The target is a DUF309 domain-containing protein from Pseudomonadota.

Target sequence: MHYLWQWDELAQHWNNNEFQEVHDWLNERWSKVVKASPAGDKDPDARFIQGLAFAALALYFTQDGNQEGACLLLDDALMVLPQYAPSHMGIMVEPILETLHTLRPAISLLGPDDECPFQPFVYNKLMFDRGQYQHG

Starting minibinder sequence: MRRRELIRFLRRSSRALEGKAELLSEEDREIYYETLEELLETGDVDRAIEILEERLPGVFIFSEGFRRELERVYRLYREEEAQ

A model of the two together, with the target as the first chain:
């Protein structure tokens, strides 16, 4: 049984750099998957959603200037998301990984008082494979 | 440990843990801070994780990086008390 995911709202938030809203949306979906799955938080879809939420929080902390939070969440996202390449649940993973791999070393070069280098920043858009996403 | 002392300590020791607190509701933030206070008193990271996973089941609590940060923060707290 496959789910129809309403990715339009997620993509709208992600593509407009509204990463707190992305995180909140994903947290709601994560909770539903975990509740419905006999595997709970070990469900592969739940783990993927978690990885996306780590990425979104990392981008949020980057925009907020919270270097330490960004680095911690980038590392968590990079631990989880690569195993879902090239795509999972209709979402292309490689464009997300490209953004994270670009950010991770750049943030590490900042001193404690440096301004965040990502204002304004253009992150890769959320990309979808054809078989899972039917944008109306 | 006083709540104001915890917050000042987090601000200078872990912007990551401070930042996570700001994302929580007022009710969940209280649980988070109470757990961190207990952690700094006991050093029991496993217990802190257990409490947070039970009471604050959220998408970011199950992070491997979060565990490491709790361990690091406890060590820093001990080092500051030794001075």
């Amino acid at each position: 049984m496959h789910y129809l995911w309403q990715w339009d709202e997620l993509a709208q938030h992600w593509n407009n750099n509204e990463f707190q809203e992305v995180h909140d949306w994903l947290n709601e979906r994560w909770s539903k998957v975990v509740k419905a799955s006999p595997a709970g938080d070990k469900d592969p879809d739940a783990r993927f959603i978690q990885g996306l939420a780590f990425a979104a929080l990392a981008l949020y902390f980057t925009q907020d200037g919270n270097q330490e939070g960004a680095c911690l969440l980038l590392d968590d996202a990079l631990m989880v998301l690569p195993q879902y390449a090239p795509s999972h649940m209709g979402i292309m993973v490689e464009p997300i990984l490209e953004t994270l791999h670009t950010l991770r070393p750049a943030i590490s070069l900042l001193g404690p008082d440096d301004e965040c280098p990502f204002q304004p920043f253009v992150y890769n858009k959320l990309m979808f494979d054809r078989g899972q996403y039917q944008h109306g | 440990m006083r709540r104001r002392e915890l917050i000042r300590f987090l601000r200078r020791s872990s912007r990551a843990l401070e930042g996570k607190a700001e994302l929580l509701s007022e009710e969940d933030r209280e649980i988070y801070y109470e757990t961190l206070e207990e952690l700094l008193e006991t050093g029991d990271v496993d217990r802190a994780i257990e409490i947070l996973e039970e009471r604050l089941p959220g998408v970011f609590i199950f992070s491997e990086g979060f565990r490491r940060e709790l361990e690091r923060v406890y060590r820093l707290y001990r080092e500051e008390e030794a001075q």

All structures and binding effects described here are computed predictions rather than measurements.

## Step 1

In binder helix 2, Ala16 grazes the target around Glu68, while Leu23 rests against target Gln20, Leu57 and Tyr60. What do Ala16→Thr and Leu23→Tyr do together?

They are predicted to weaken binding greatly, so the starting design remains the current lead. The binder docks differently, with Thr16 against target Leu72 and Tyr23 hydrogen-bonding to target His23 and Gln50. The larger side chains may not fit the original arrangement.

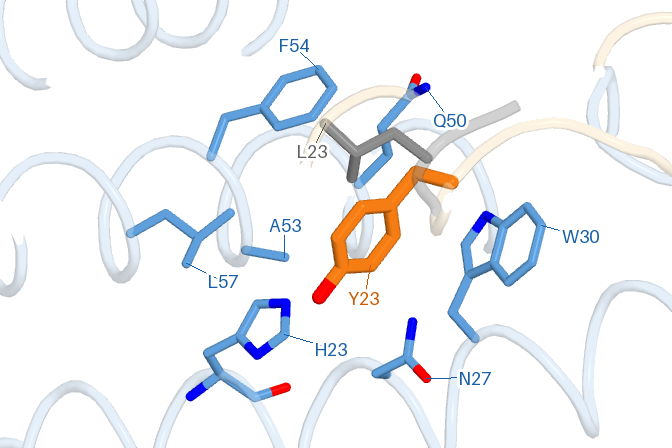
Leu23→Tyr is shown with the old side chain gray, the new one orange, and target residues, including His23, Trp30 and Phe54, blue. The close-ups each come from a single predicted structure, whose polar contacts are dashed; the description keeps to bonds found in a majority of the models.

## Step 2

Binder loop residues Ser14 and Phe62 lightly contact target Glu68 and Gln50, respectively. How do Ser14→Arg and Phe62→Val fare?

The pair scores far below the current lead. In a different orientation, Arg14 makes a backbone hydrogen bond to target Asn66, and Val62 has no lasting contact. Either replacement could be responsible.

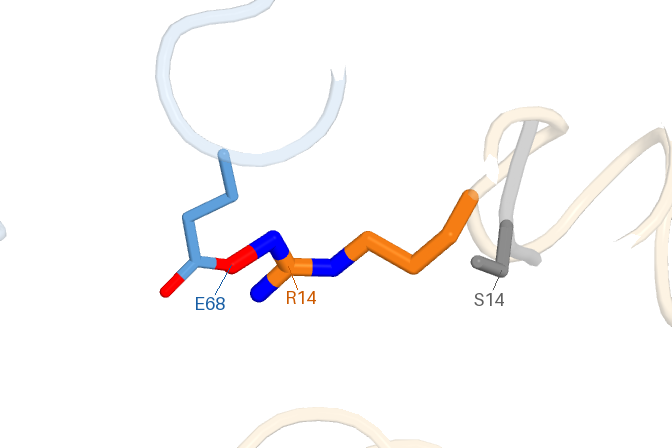
Ser14→Arg is shown with target Glu68.

## Step 3

In the binder's loop, Pro57 has no stable target contact, and Phe62 skims target Gln50. What follows from Pro57→Arg and Phe62→Gln?

The pair is predicted to boost binding, and both replacements are carried forward. Arg57 brushes target Trp30, Ser31 and Val34, while Gln62 still skims Gln50. Such faint contacts explain little, though polar side chains may suit these peripheral positions.

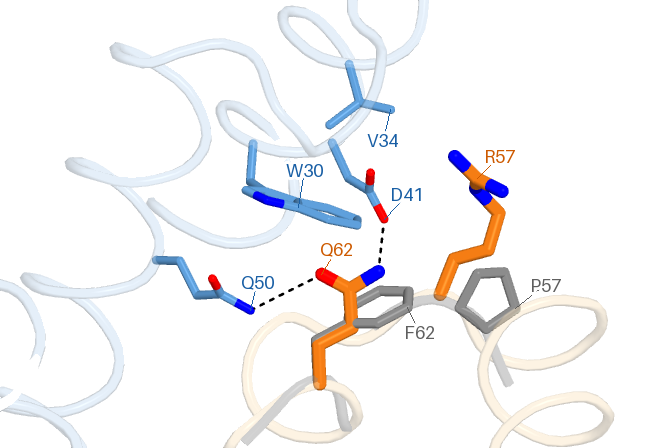
Pro57→Arg and Phe62→Gln appear with target Trp30, Val34, Asp41 and Gln50.

## Step 4

Binder Leu23 lies against target Gln20 and Tyr60, and Gly65, in helix 5, makes a backbone hydrogen bond to target Asp76. What about Leu23→Met with Gly65→Ala?

The calculation disfavors them. The binder sits differently, Met23 meeting target Asn27, Trp30, Ala53 and Phe54, and Ala65 trading the hydrogen bond for contact with target Leu72. Losing that bond may contribute.

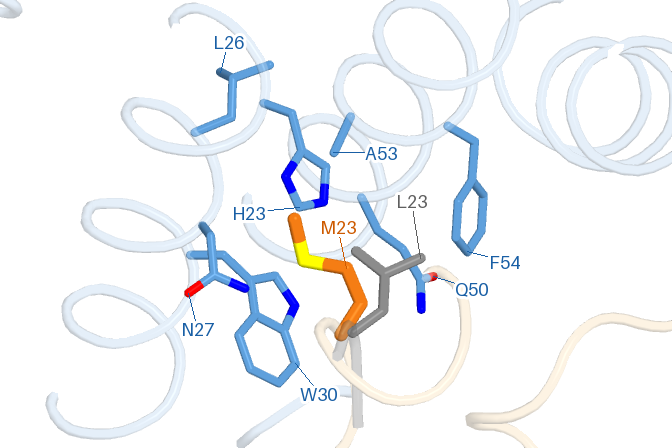
Leu23→Met appears with target residues including Asn27, Trp30 and Phe54.

## Step 5

Binder Ser13, in helix 1, grazes target Glu68. Arg15, in helix 2, lies against target Asn66 and Glu68, making backbone hydrogen bonds to both. How do Ser13→Pro and Arg15→His affect the design?

They are predicted to diminish binding sharply, and the binder cannot be placed reliably. Proline may distort the helix, or histidine may unsettle the hydrogen bonds.

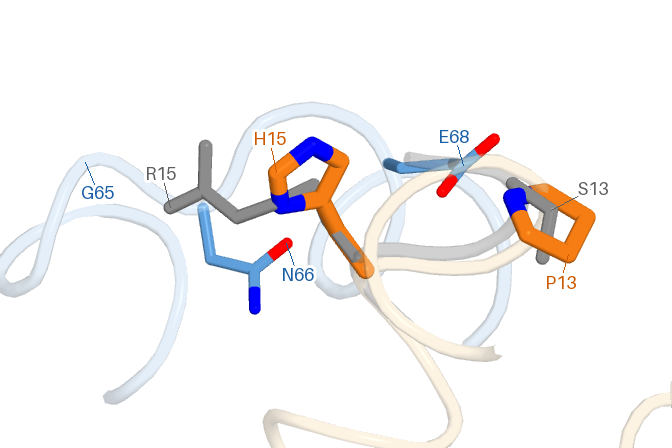
Ser13→Pro and Arg15→His are drawn with target Gly65, Asn66 and Glu68.

## Step 6

Glu5, in binder helix 1, makes no lasting target contact. What does Glu5→Arg do?

It scores about level with the current lead and is not kept. Arg5 also lacks a target partner, which probably explains why reversing the charge matters little.

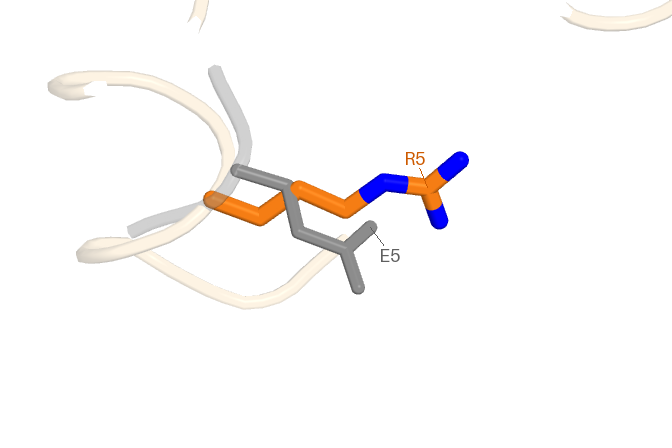
Glu5→Arg is shown with no target residue near enough to draw.

## Step 7

Binder Ala16 sits against target Glu68. How does Ala16→Gln compare?

It is strongly disfavored by the calculation, and no dependable binding arrangement emerges. Considered alongside the earlier threonine variant, this suggests room for only a small side chain.

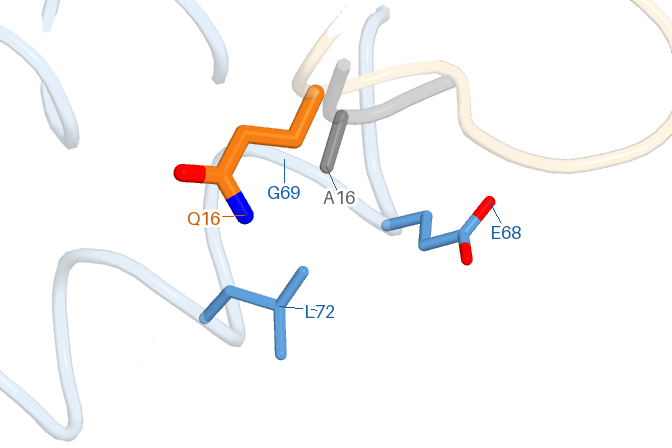
Ala16→Gln appears with target Glu68, Gly69 and Leu72.

## Step 8

Binder loop residue Val59 makes a backbone hydrogen bond to target Asn27, while Arg68, in helix 5, has no regular target partner. What comes of Val59→Pro and Arg68→Ser?

Predicted binding is essentially unchanged, and the current lead stays. Pro59 only brushes target His23 and Asn27, and Ser68 remains unengaged, so that hydrogen bond appears dispensable here.

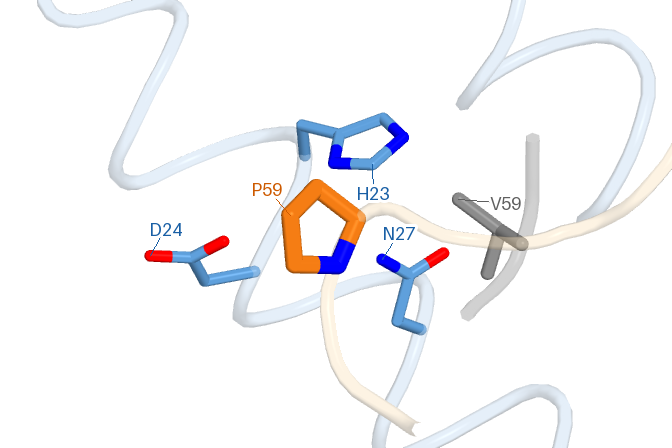
Val59→Pro is drawn with target His23, Asp24 and Asn27.

## Step 9

Gly19, in binder helix 2, lightly touches target Phe61 and Asn66. What is the effect of Gly19→Arg?

It is predicted to weaken binding severely. Arg19 forms a salt bridge with target Asp24, hydrogen-bonds to His23 and contacts Leu57, but the binder is repositioned. Arginine probably cannot fit where glycine allows a close approach.

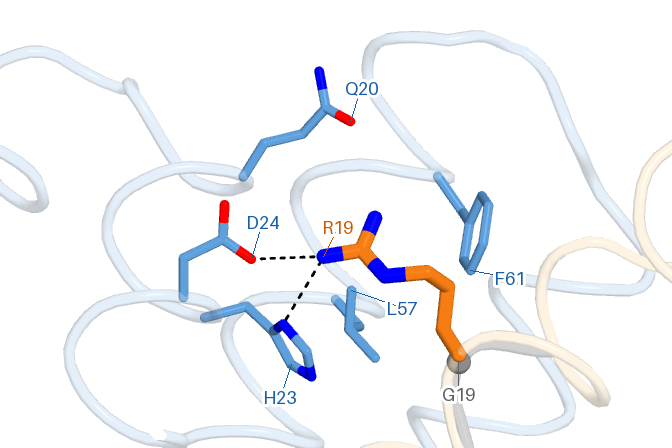
Gly19→Arg appears with target residues including His23, Asp24 and Leu57.

## Step 10

Binder Arg15 makes backbone hydrogen bonds to target Asn66 and Glu68, while loop residue Ser63 touches target Phe54 and hydrogen-bonds to Asp76. How do Arg15→Asn and Ser63→Asn fare?

They score far below the current lead, with no trustworthy placement. Both alter hydrogen-bonding sites, so either could account for the loss.

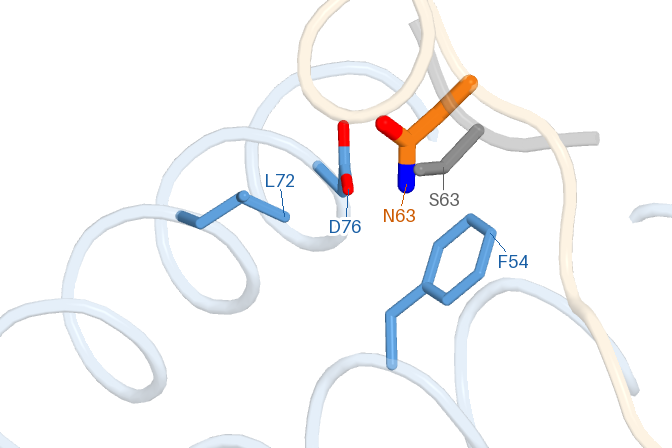
Ser63→Asn is shown with target Phe54, Leu72 and Asp76.

## Step 11

In binder helix 5, Glu64 skims target Asp76 and Met79, and Phe66 skims target Leu72 and Asp76. What do Glu64→Leu and Phe66→Leu bring?

They are predicted to diminish binding. Leu64 contacts target Met79 and makes a backbone hydrogen bond to Asp76, while Leu66 loses touch. Binder Phe60 and Gln62 gain contact with target His23 and Trp30, respectively. These gains leave the decline unexplained.

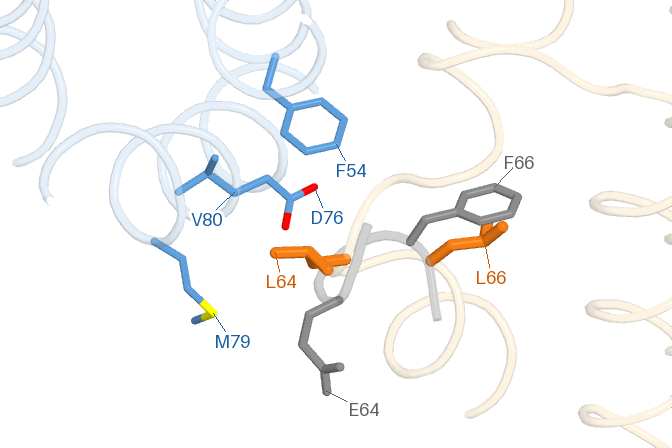
Glu64→Leu and Phe66→Leu appear with target Phe54, Asp76, Met79 and Val80.

## Step 12

Binder loop residue Phe60 has no persistent target contact, and Gly65 hydrogen-bonds to target Asp76. What happens with Phe60→Ser and Gly65→Val?

The variant scores below the current lead. The binder shifts, setting Ser60 against target Trp30 and Val65 against target Phe54, Leu72 and Asp76. Despite new loop hydrogen bonds, binder positions 63 and 65 lose theirs to Asp76, perhaps because valine crowds the site.

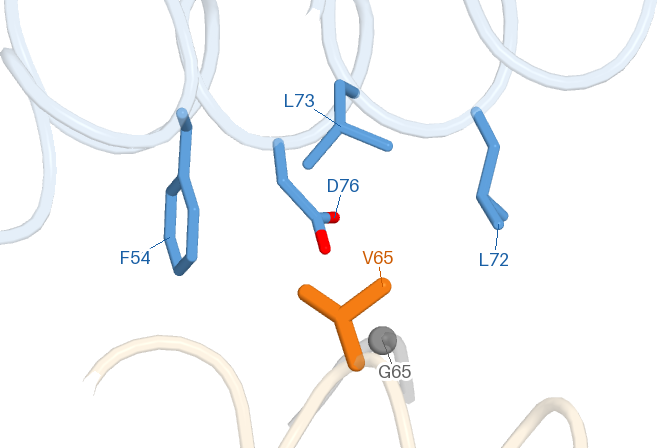
Gly65→Val is drawn with target Phe54, Leu72, Leu73 and Asp76.

## Step 13

Binder Val59 and Gly65 make backbone hydrogen bonds to target Asn27 and Asp76, respectively. How do Val59→His and Gly65→Ala compare?

The calculation heavily disfavors them. Both bonds disappear, leaving His59 grazing target Asn27 and Ala65 against target Leu72. Glycine again looks useful at 65, although its replacement is not tested alone.

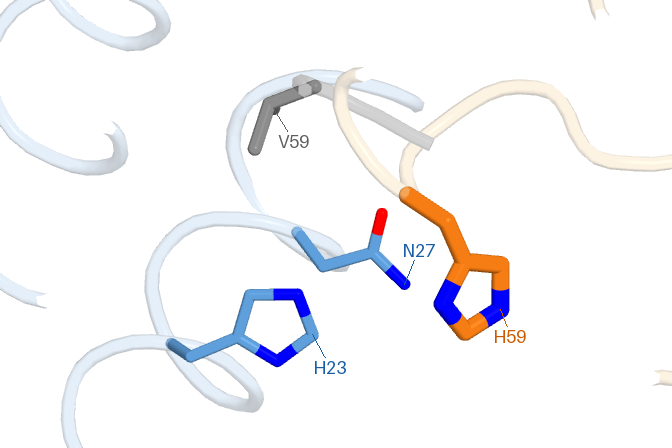
Val59→His appears with target His23 and Asn27.

## Step 14

Binder Gln62 makes slight contact with target Gln50. What does Gln62→His do?

It leaves predicted binding about the same and is not adopted. His62 gains a backbone hydrogen bond to target Gln50, showing that an extra modelled bond need not help.

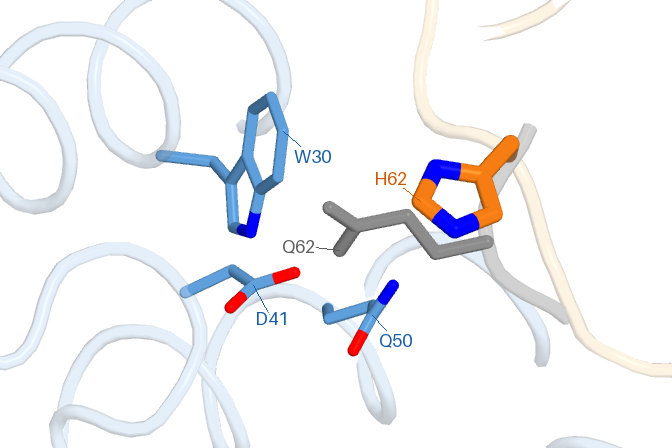
Gln62→His is shown with target Trp30, Asp41 and Gln50.

## Step 15

Binder loop residue Gly58 brushes target Asn27, and Glu64 brushes target Asp76 and Met79. What results from Gly58→Glu and Glu64→Pro?

They are predicted to strengthen binding, and both join the current lead. Glu58 grazes target His23, Asn27 and Trp30, and Pro64 grazes target Asp76. Binder Arg57 gains a backbone hydrogen bond to target Asn27 and Gln62 meets target Trp30, though Ser63 loses its packing against target Asp76. Proline may steady the start of helix 5 while removing a negative charge near Asp76, but neither replacement can be credited alone.

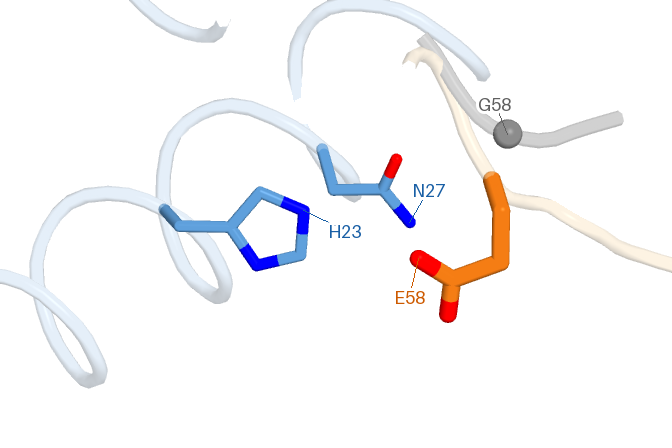
Gly58→Glu appears with target His23 and Asn27.

## Step 16

Binder Ser13 now has no stable target contact, and Arg68 lightly touches target Asp76. How do Ser13→Asn and Arg68→Lys fare?

They score far below the current lead. Neither new residue engages the target, yet the binder shifts, parting its Lys20 from target Phe61 and breaking Arg57's bond to target Asn27. The contacts do not reveal why it moves.

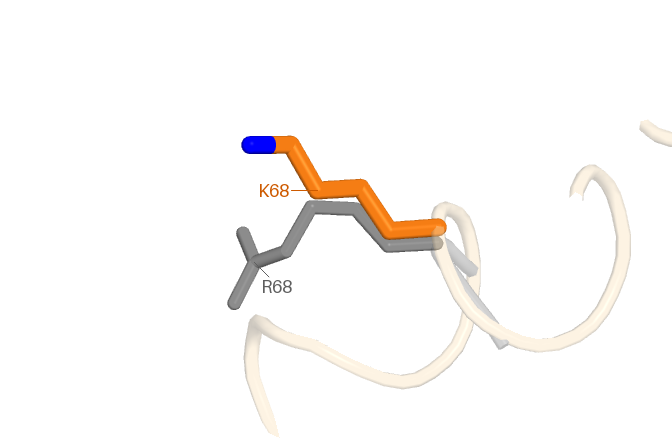
Arg68→Lys is shown with no target residue within drawing range.

## Step 17

Lys20, in binder helix 2, leans on target Phe61. What does Lys20→Phe do?

It is favored by the calculation and is kept. Phe20 retains contact with target Phe61 and adds Leu72 and Leu73. An aromatic ring probably covers this hydrophobic patch better than a flexible, charged lysine.

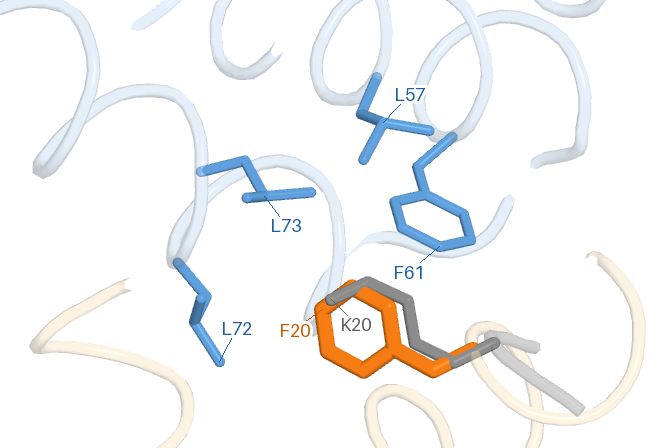
Lys20→Phe appears with target Leu57, Phe61, Leu72 and Leu73.

## What the predictions favor

The best design carries Lys20→Phe, Pro57→Arg, Gly58→Glu, Phe62→Gln and Glu64→Pro, and is predicted to bind far better than the starting design.

Final sequence: MRRRELIRFLRRSSRALEGFAELLSEEDREIYYETLEELLETGDVDRAIEILEERLREVFIQSPGFRRELERVYRLYREEEAQ

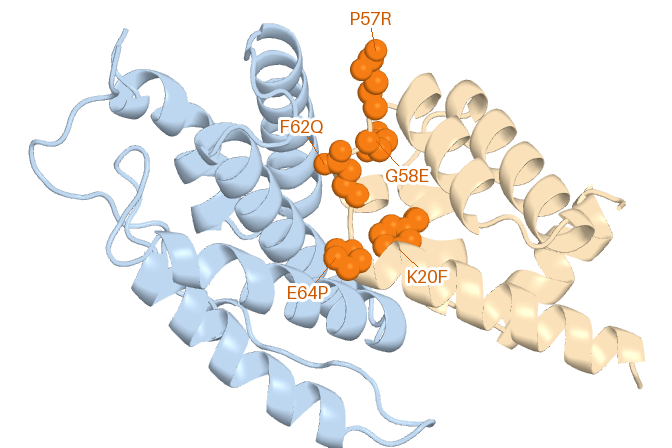
The final complex shows the target in pale blue and the binder in pale orange, with side chains that differ from the start as orange spheres.

In binder helix 2, the predictions favor phenylalanine at 20, against target Phe61, Leu72 and Leu73, and small residues at 16 and 19. Single replacements support these preferences.

Paired replacements suggest, less firmly, keeping binder Arg15 beside target Asn66 and Glu68, Leu23 against target Leu57 and Tyr60, and the small Ser63 and Gly65 hydrogen-bonded to target Asp76. They also favor polar residues at 57, 58 and 62, in the loop facing target Asn27 and Trp30, together with Pro64.

The calculations argue against added bulk at binder positions 16, 19 and 65, and suggest caution at Ser13. Every variant that moves the binder from its modelled position is disfavored, even when it gains hydrogen bonds or a salt bridge.